# Substitutions in a nanobody modelled against toxin RelE

Target, toxin RelE from Gammaproteobacteria: MFSANIIRAAFKELSKLPVGLKVSMIEAIEELEAAGTDLKEPKVRDIGNGLKELRVNASEGIARGFFFFAVGQQFYVVHILQKKTQKTPKKSLDLANQRMKEIKRSLNNV

Starting nanobody (both chains are numbered sequentially): QVQLVESGGGLVQAGGSLRLSCAASGSLPGTKHRGWYRQAPGKQRELVAAIARSGIIVYADSVKGRFTLSRDNAKNTVYLQMNSLKPEDTAVYYCNVRQRRDYWGQGTQVTVSS

Folding the sequences together gives this model.
């Protein structure tokens, strides 16, 4: 069983989702806590360099949760996006990567 | 198999309150959320409030601040406290348990008169 860490910025992004996408994202995060690294495509996609994408749908459309696994059976959710188009914006990928790097530095006591 | 018993609906004047109850019997393993949906005539069933496995509660924007979802695990029951009711809250309210699929109660009518 993995422990989810939703950083404050990602929690704010979660709270802005339409209610159907919000509950679906919460369910997906809970599924990830239970399954950990066993949760695979199509629910989870590798973005690269340890960053992963959690994929959810609801009646309001599509949302993505960006996360990474850390030591001690835990993961960090760093960015949540409601998609307006099929492509994830470069700005969202850059933001998710930046947040991941910041957290990893903190975990390594740098 | 999950069986759901709803109570608490009825007729109420605008500004009034009602409390809906939903007791579940049977096994609940794999439950993703529990809560309430509603359906007005000619409209699609919509999520009103849900409580996730972890205890996180979400509300539709139209009811936020007026409705409160709560859970009593000992009684295997969820409650929906509905305050400051408006005519647009008039609908059949359905208790819900989501696992791989949704389980529904029979529905209880809530009618809010002006």
């Amino acid at each position: 069983m993995f422990s989810a860490n939703i950083i404050r910025a990602a929690f704010k992004e979660l709270s802005k989702l339409p209610v159907g996408l919000k509950v679906s994202m919460i369910e997906a995060i809970e599924e990830l806590e239970a399954a950990g690294t066993d949760l695979k495509e199509p629910k989870v996609r590798d973005i690269g360099n340890g960053l992963k994408e959690l994929r959810v749908n609801a009646s309001e459309g599509i949302a993505r949760g960006f996360f990474f696994f850390a030591v001690g059976q835990q993961f960090y959710v760093v960015h949540i996006l409601q998609k307006k188009t099929q492509k994830t914006p470069k700005k969202s990928l850059d933001l998710a990567n930046q947040r991941m790097k910041e957290i990893k530095r903190s975990l390594n006591n740098v | 198999q999950v069986q759901l018993v709803e109570s608490g609906g009825g007729l109420v004047q605008a500004g009034g309150s009602l409390r809906l109850s939903c007791a579940a019997s049977g096994s609940l393993p794999g439950t993703k959320h529990r809560g309430w949906y509603r359906q007005a005539p000619g409209k699609q069933r919509e999520l009103v409030a849900a409580i996730a496995r972890s205890g996180i509660i979400v509300y539709a924007d139209s009811v936020k601040g007026r409705f409160t979802l709560s859970r009593d695990n000992a009684k295997n029951t969820v409650y929906l406290q509905m305050n400051s009711l408006k005519p647009e809250d008039t609908a059949v309210y359905y208790c819900n348990v989501r696992q791989r699929r949704d389980y529904w109660g029979q529905g209880t009518q809530v009618t809010v008169s002006s």

All structures and binding outcomes described here were predicted by computation, and none was measured.

## 1. R98P

When R98P was applied to the starting nanobody, the initial reference, predicted binding went down sharply. Arg98, in CDR3, had only grazed target Glu27, yet the mutant could not be placed on the target with confidence. Proline may have distorted the loop while removing a positive charge near the glutamate.

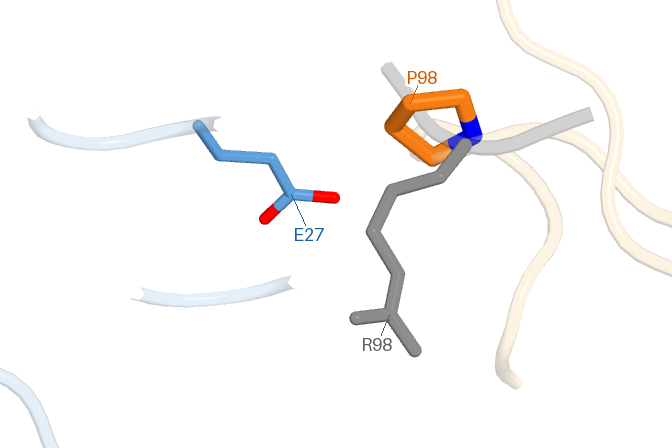
R98P near target Glu27, with the mutant laid onto the earlier design's pose (old side chain gray, new orange, target residues blue). Here and below, any dashes link polar atoms that lie close in one sampled model; only those that persist from model to model count as bonds in the text.

## 2. K32A+A52P+S54T+Y59K

For K32A+A52P+S54T+Y59K, the model expected binding to fall steeply. In the reference, Lys32 of CDR1 lay against target Glu27. In CDR2, Ser54 hydrogen-bonded to target Glu30, while Ala52 and Tyr59 made marginal contacts. No reliable complex emerged, and the loss could not be assigned to any one substitution.

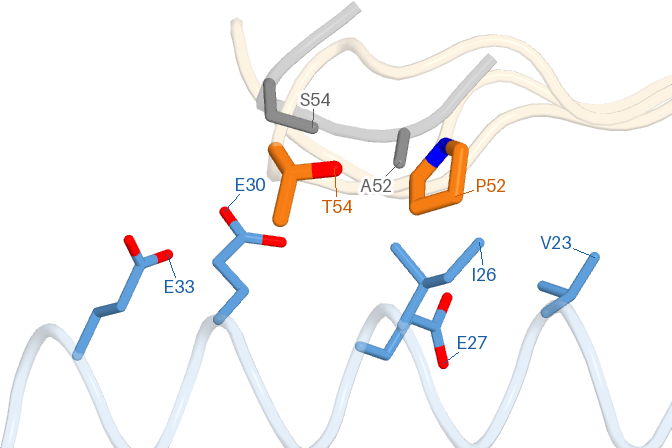
S54T and A52P with target Val23, Ile26, Glu27, Glu30 and Glu33.

## 3. I56T

Bearing I56T, the nanobody was predicted to bind much less strongly. Ile56 of CDR2 had rested against target Ile26, whereas the mutant had no dependable binding mode. Threonine, also branched but smaller and polar, probably covered this hydrophobic helix residue poorly.

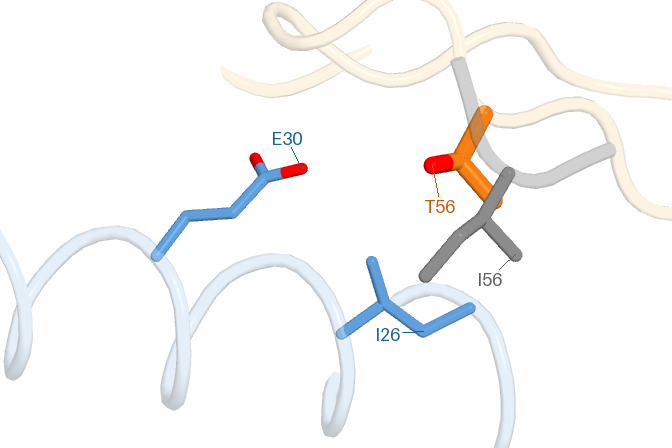
I56T with target Ile26 and Glu30.

## 4. H33Y

H33Y was flagged as probably far looser than the reference. His33 of CDR1 had served two roles, packing against target Val23 and hydrogen-bonding to Glu27. With tyrosine, the binding geometry became uncertain. Its larger ring and more distant donor group may have been unable to satisfy both partners.

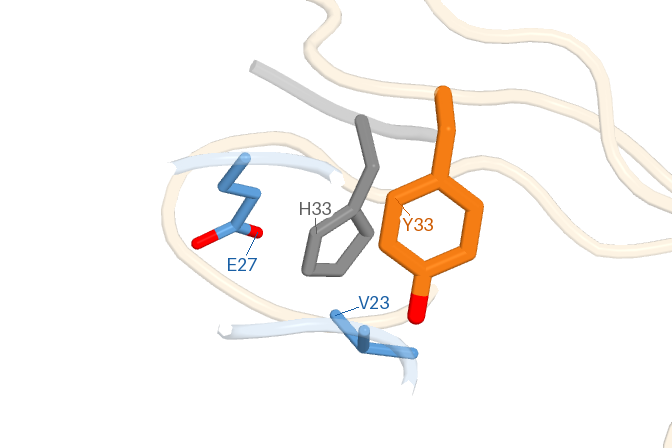
H33Y with target Val23 and Glu27.

## 5. R53P

The computed effect of R53P was to lower affinity greatly. Arg53 of CDR2 had only brushed target Glu30, so lost contact hardly explained the absence of a credible complex. Proline may instead have constrained the backbone beside Ser54, which hydrogen-bonded to that glutamate.

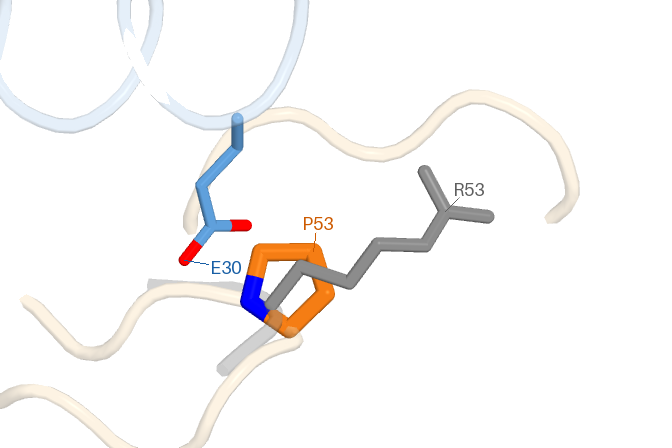
R53P with target Glu30.

## 6. H33G+R53D+S54G+I56A

In silico, H33G+R53D+S54G+I56A lowered affinity drastically. The mutant, which could not be positioned reliably, lacked the side chains that had engaged target Val23, Glu27, Glu30 and Ile26. It also carried a new negative charge where Arg53 had approached Glu30. Any of these changes could have contributed.

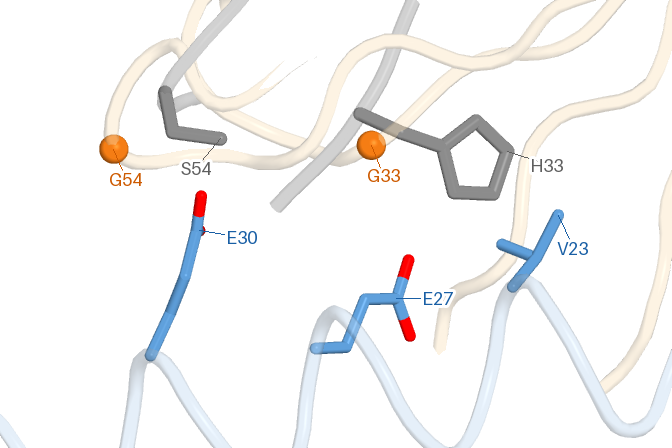
H33G and S54G with target Val23, Glu27 and Glu30.

## 7. A52Q+S54T+V58I+Y59V

When A52Q+S54T+V58I+Y59V was applied to CDR2, predicted binding went down markedly. Val58 had nestled against target Val19, Lys22 and Val23, and Ser54 had bonded to Glu30, but no convincing complex remained. Crowding by the larger residues at 52, 54 and 58 was plausible, although their effects were not separated.

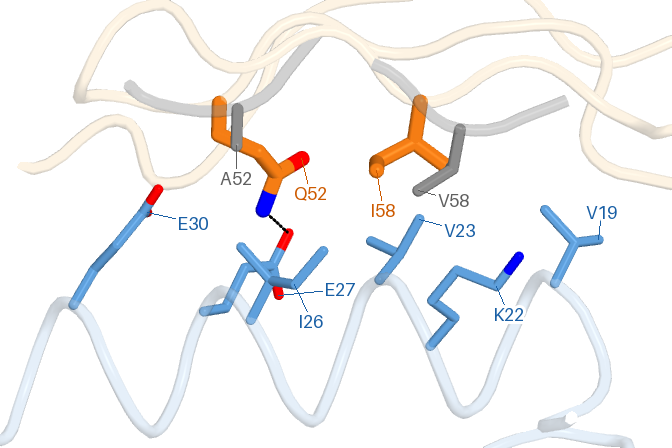
V58I and A52Q with target Val19, Lys22, Val23, Ile26, Glu27 and Glu30.

## 8. H33F

For H33F, the model expected binding to fall. Phenylalanine retained a ring that might cover target Val23, but it could not supply the hydrogen bond of His33 to Glu27. The mutant's placement was uncertain, suggesting that aromatic character alone was insufficient.

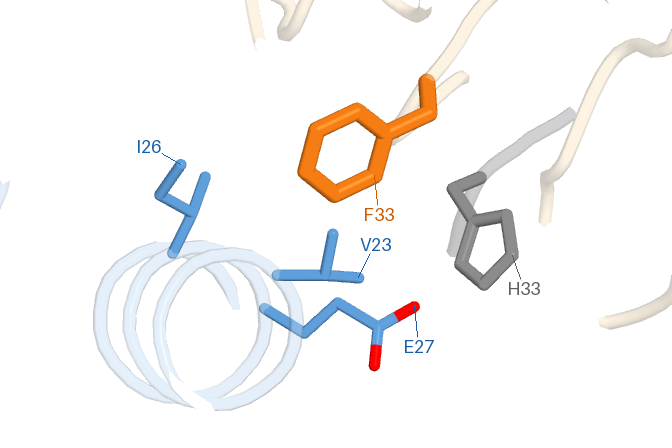
H33F with target Val23, Ile26 and Glu27.

## 9. R53A

Bearing R53A, the nanobody was predicted to bind more strongly, and this mutant became the reference. Alanine skimmed target Glu30 just as arginine had, so the contacts did not explain the gain. The result did suggest that the earlier proline had cost something other than arginine's charge.

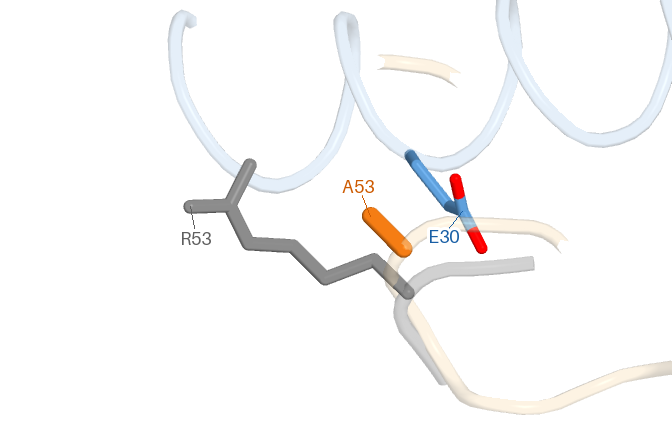
R53A with target Glu30.

## 10. H33N

H33N was flagged as probably much looser than the new reference. The contacts of His33 with target Val23 and Glu27 gave way to an ill-defined complex. Asparagine can donate a hydrogen bond, but it may have lacked the reach and packing surface of the histidine ring.

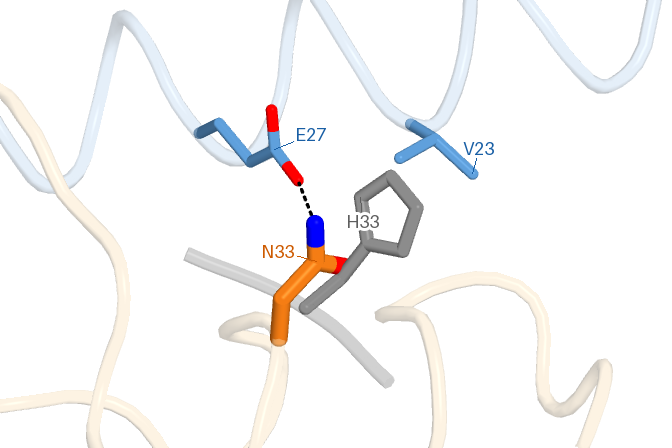
H33N with target Val23 and Glu27.

## 11. A52M

The computed effect of A52M was to raise affinity, and it was carried forward alongside R53A. Ala52 had scarcely reached target Ile26 and Glu30, whereas methionine packed against Val23, Ile26 and Glu27. Its long, flexible, nonpolar side chain probably filled unused space along the helix, outweighing the loss of packing between nanobody Val58 and target Val19.

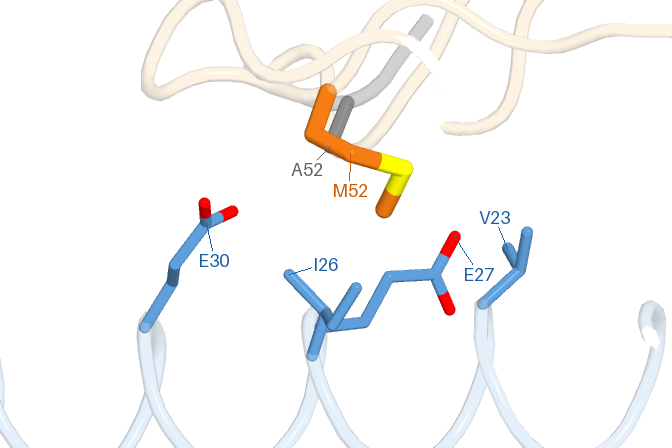
A52M with target Val23, Ile26, Glu27 and Glu30.

## 12. V58A

In silico, V58A lowered affinity substantially. Val58 had leaned on target Lys22 and Val23, while alanine made only glancing contact with Val19 and Val23. The backbone hydrogen bond between nanobody Ser54 and target Glu30 also disappeared, suggesting that, in this background, the smaller residue unsettled CDR2.

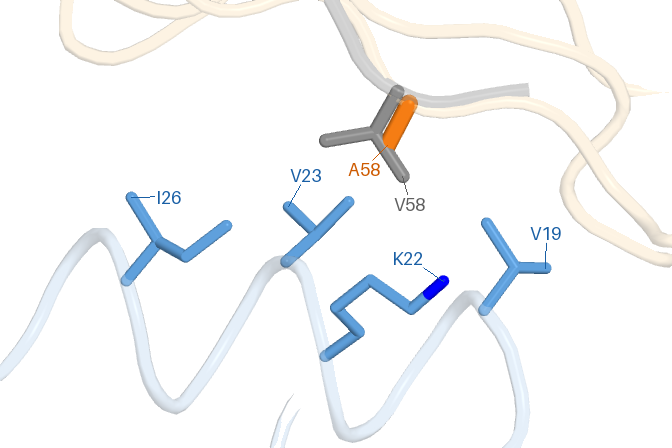
V58A with target Val19, Lys22, Val23 and Ile26.

## 13. S54A

When S54A was applied, predicted binding went down sharply. Ser54 had held target Glu30 through both a backbone and a side-chain hydrogen bond, and alanine kept neither. The hydroxyl probably both bound the carboxylate and helped align it with the backbone.

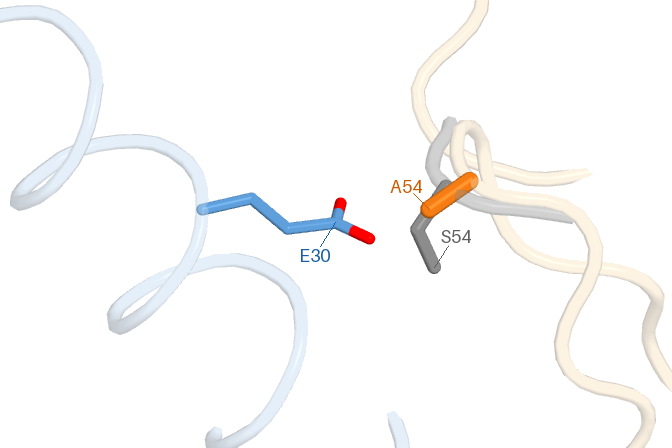
S54A with target Glu30.

## 14. R98A

For R98A, the model expected binding to fall steeply. In the current reference, Arg98 formed a salt bridge with target Glu27, which alanine hardly reached. The backbone hydrogen bond between nanobody Ser54 and target Glu30 was lost too. Together with R98P, this pointed to a role for the arginine side chain itself.

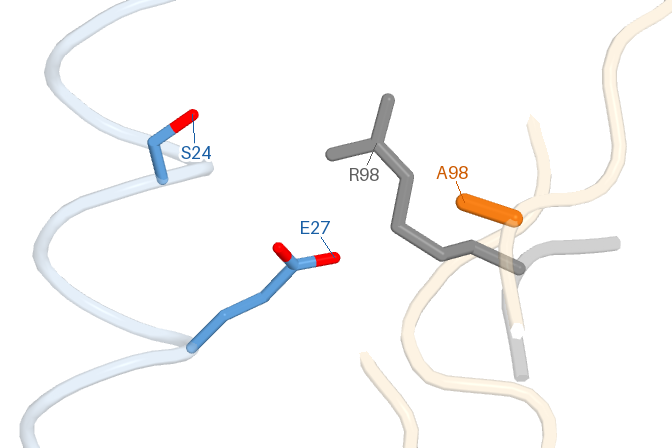
R98A with target Ser24 and Glu27.

## 15. P29S+A53R+V58A+Y59F

Bearing P29S+A53R+V58A+Y59F, the nanobody was predicted to bind more strongly, and this mutant became the reference. Position 29 in CDR1 had no persistent target contact before or after. The restored Arg53 and the new Phe59 remained marginal at target Glu30 and Val19, respectively, and Ala58 gave up the packing of valine on target Lys22 and Val23.

These contacts did not explain the gain. Because V58A alone had been unfavorable and A53R reversed a favorable change, the effects appeared to depend on context, and no single substitution could be credited.

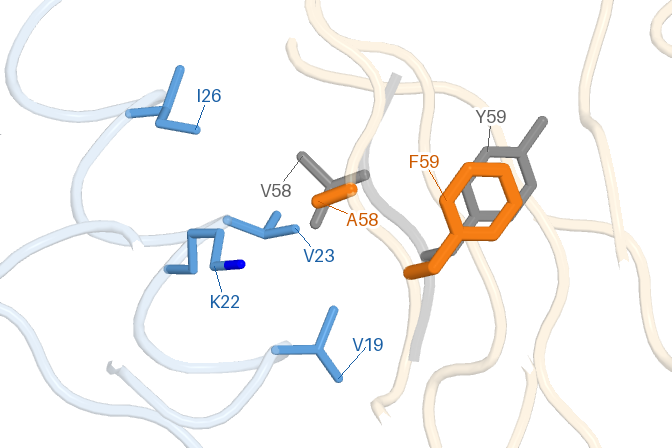
V58A and Y59F with target Val19, Lys22, Val23 and Ile26.

## 16. K32S

K32S was flagged as probably looser than the reference. Lys32 had packed on target Glu27 while lying near the like-charged Lys43 of a target loop. Serine kept the packing, added a hydrogen bond to Glu27 and removed the charge conflict, so the contacts did not account for the decline. A long, positive side chain may have better suited the acidic helix face.

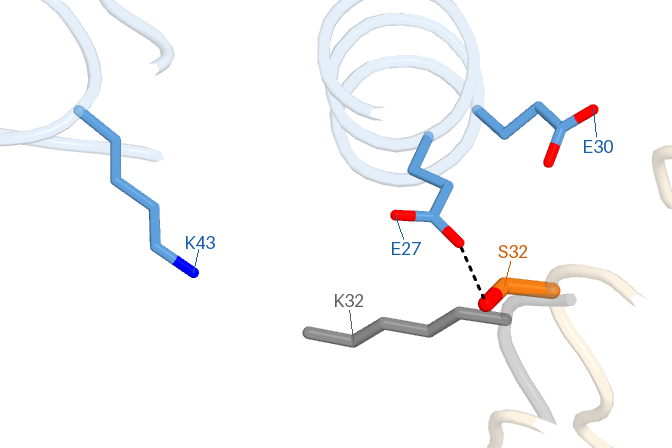
K32S with target Glu27, Glu30 and Lys43.

## 17. K32R

The computed effect of K32R was to keep affinity about unchanged, and Lys32 was retained. Arginine likewise lay against target Glu27 and close to Lys43, consistent with length and positive charge mattering more than the particular basic group.

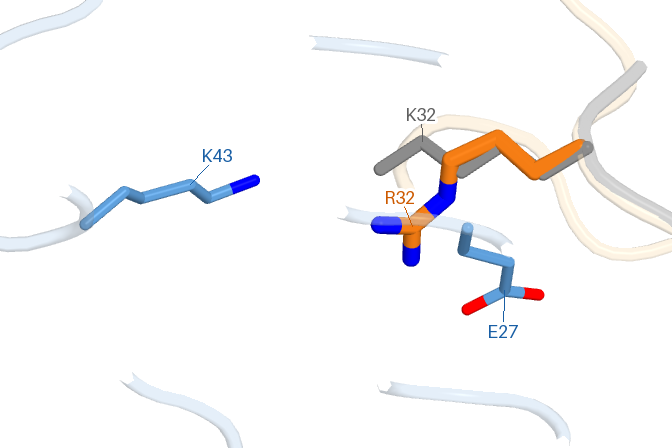
K32R with target Glu27 and Lys43.

## 18. H33L

In silico, H33L lowered affinity greatly, and the mutant was not placed with confidence. Leucine might have covered target Val23 but could not hydrogen-bond to Glu27. Every replacement of His33 had fared worse, suggesting that the site required both its compact ring and its donor group.

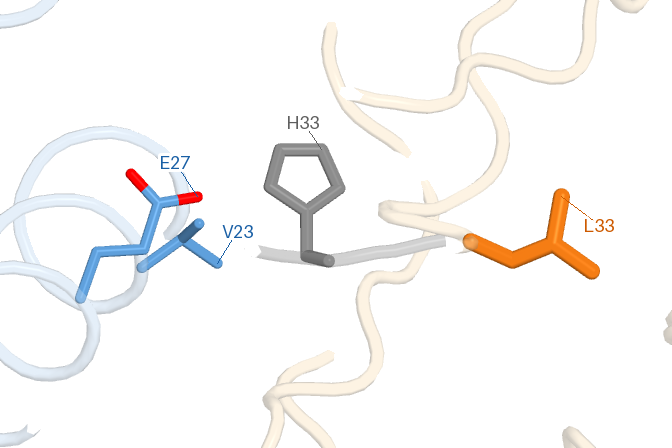
H33L with target Val23 and Glu27, with the mutant laid onto the earlier design's pose.

## Resulting design and target preferences

The best design was mutant 15, which differed from the start by P29S+A52M+V58A+Y59F. It was predicted to bind far better than the starting nanobody, through a confidently modelled interface.

Its sequence was: QVQLVESGGGLVQAGGSLRLSCAASGSLSGTKHRGWYRQAPGKQRELVAAIMRSGIIAFADSVKGRFTLSRDNAKNTVYLQMNSLKPEDTAVYYCNVRQRRDYWGQGTQVTVSS

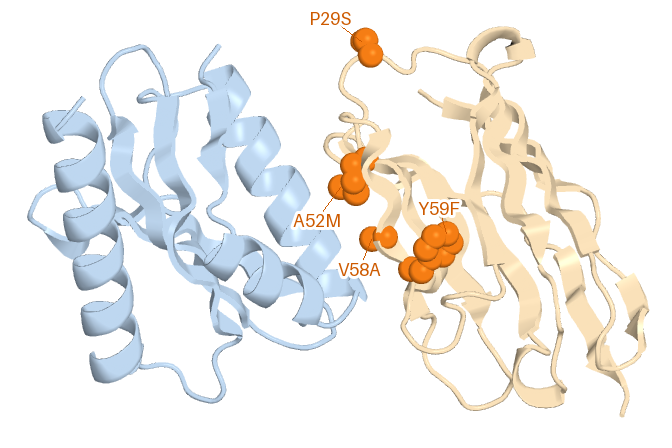
The whole final complex, with the target pale blue, the nanobody pale orange and side chains differing from the start as orange spheres.

The predictions favored nonpolar cover for the helical target residues Val19, Val23 and Ile26, supplied by nanobody Met52, Ile56 and framework Leu47, the last of which was never varied. For the neighboring acids, they favored well-placed donors and positive charge. Target Glu27 was met by His33, which also covered Val23, by the Arg98 salt bridge and by lysine or arginine at 32. Target Glu30 was held by the hydroxyl and backbone of Ser54.

The predictions disfavored replacing His33, removing the Ser54 hydroxyl or the Arg98 charge, placing threonine at 56 or serine at 32, and introducing proline at 53 or 98. Alanine at 58 was disfavored alone but accepted within one combination. Like-charge pairings of nanobody Lys32 with target Lys43, and of framework Lys64 with target Lys22, persisted in the best design, and no mutant showed that relieving them improved predicted binding.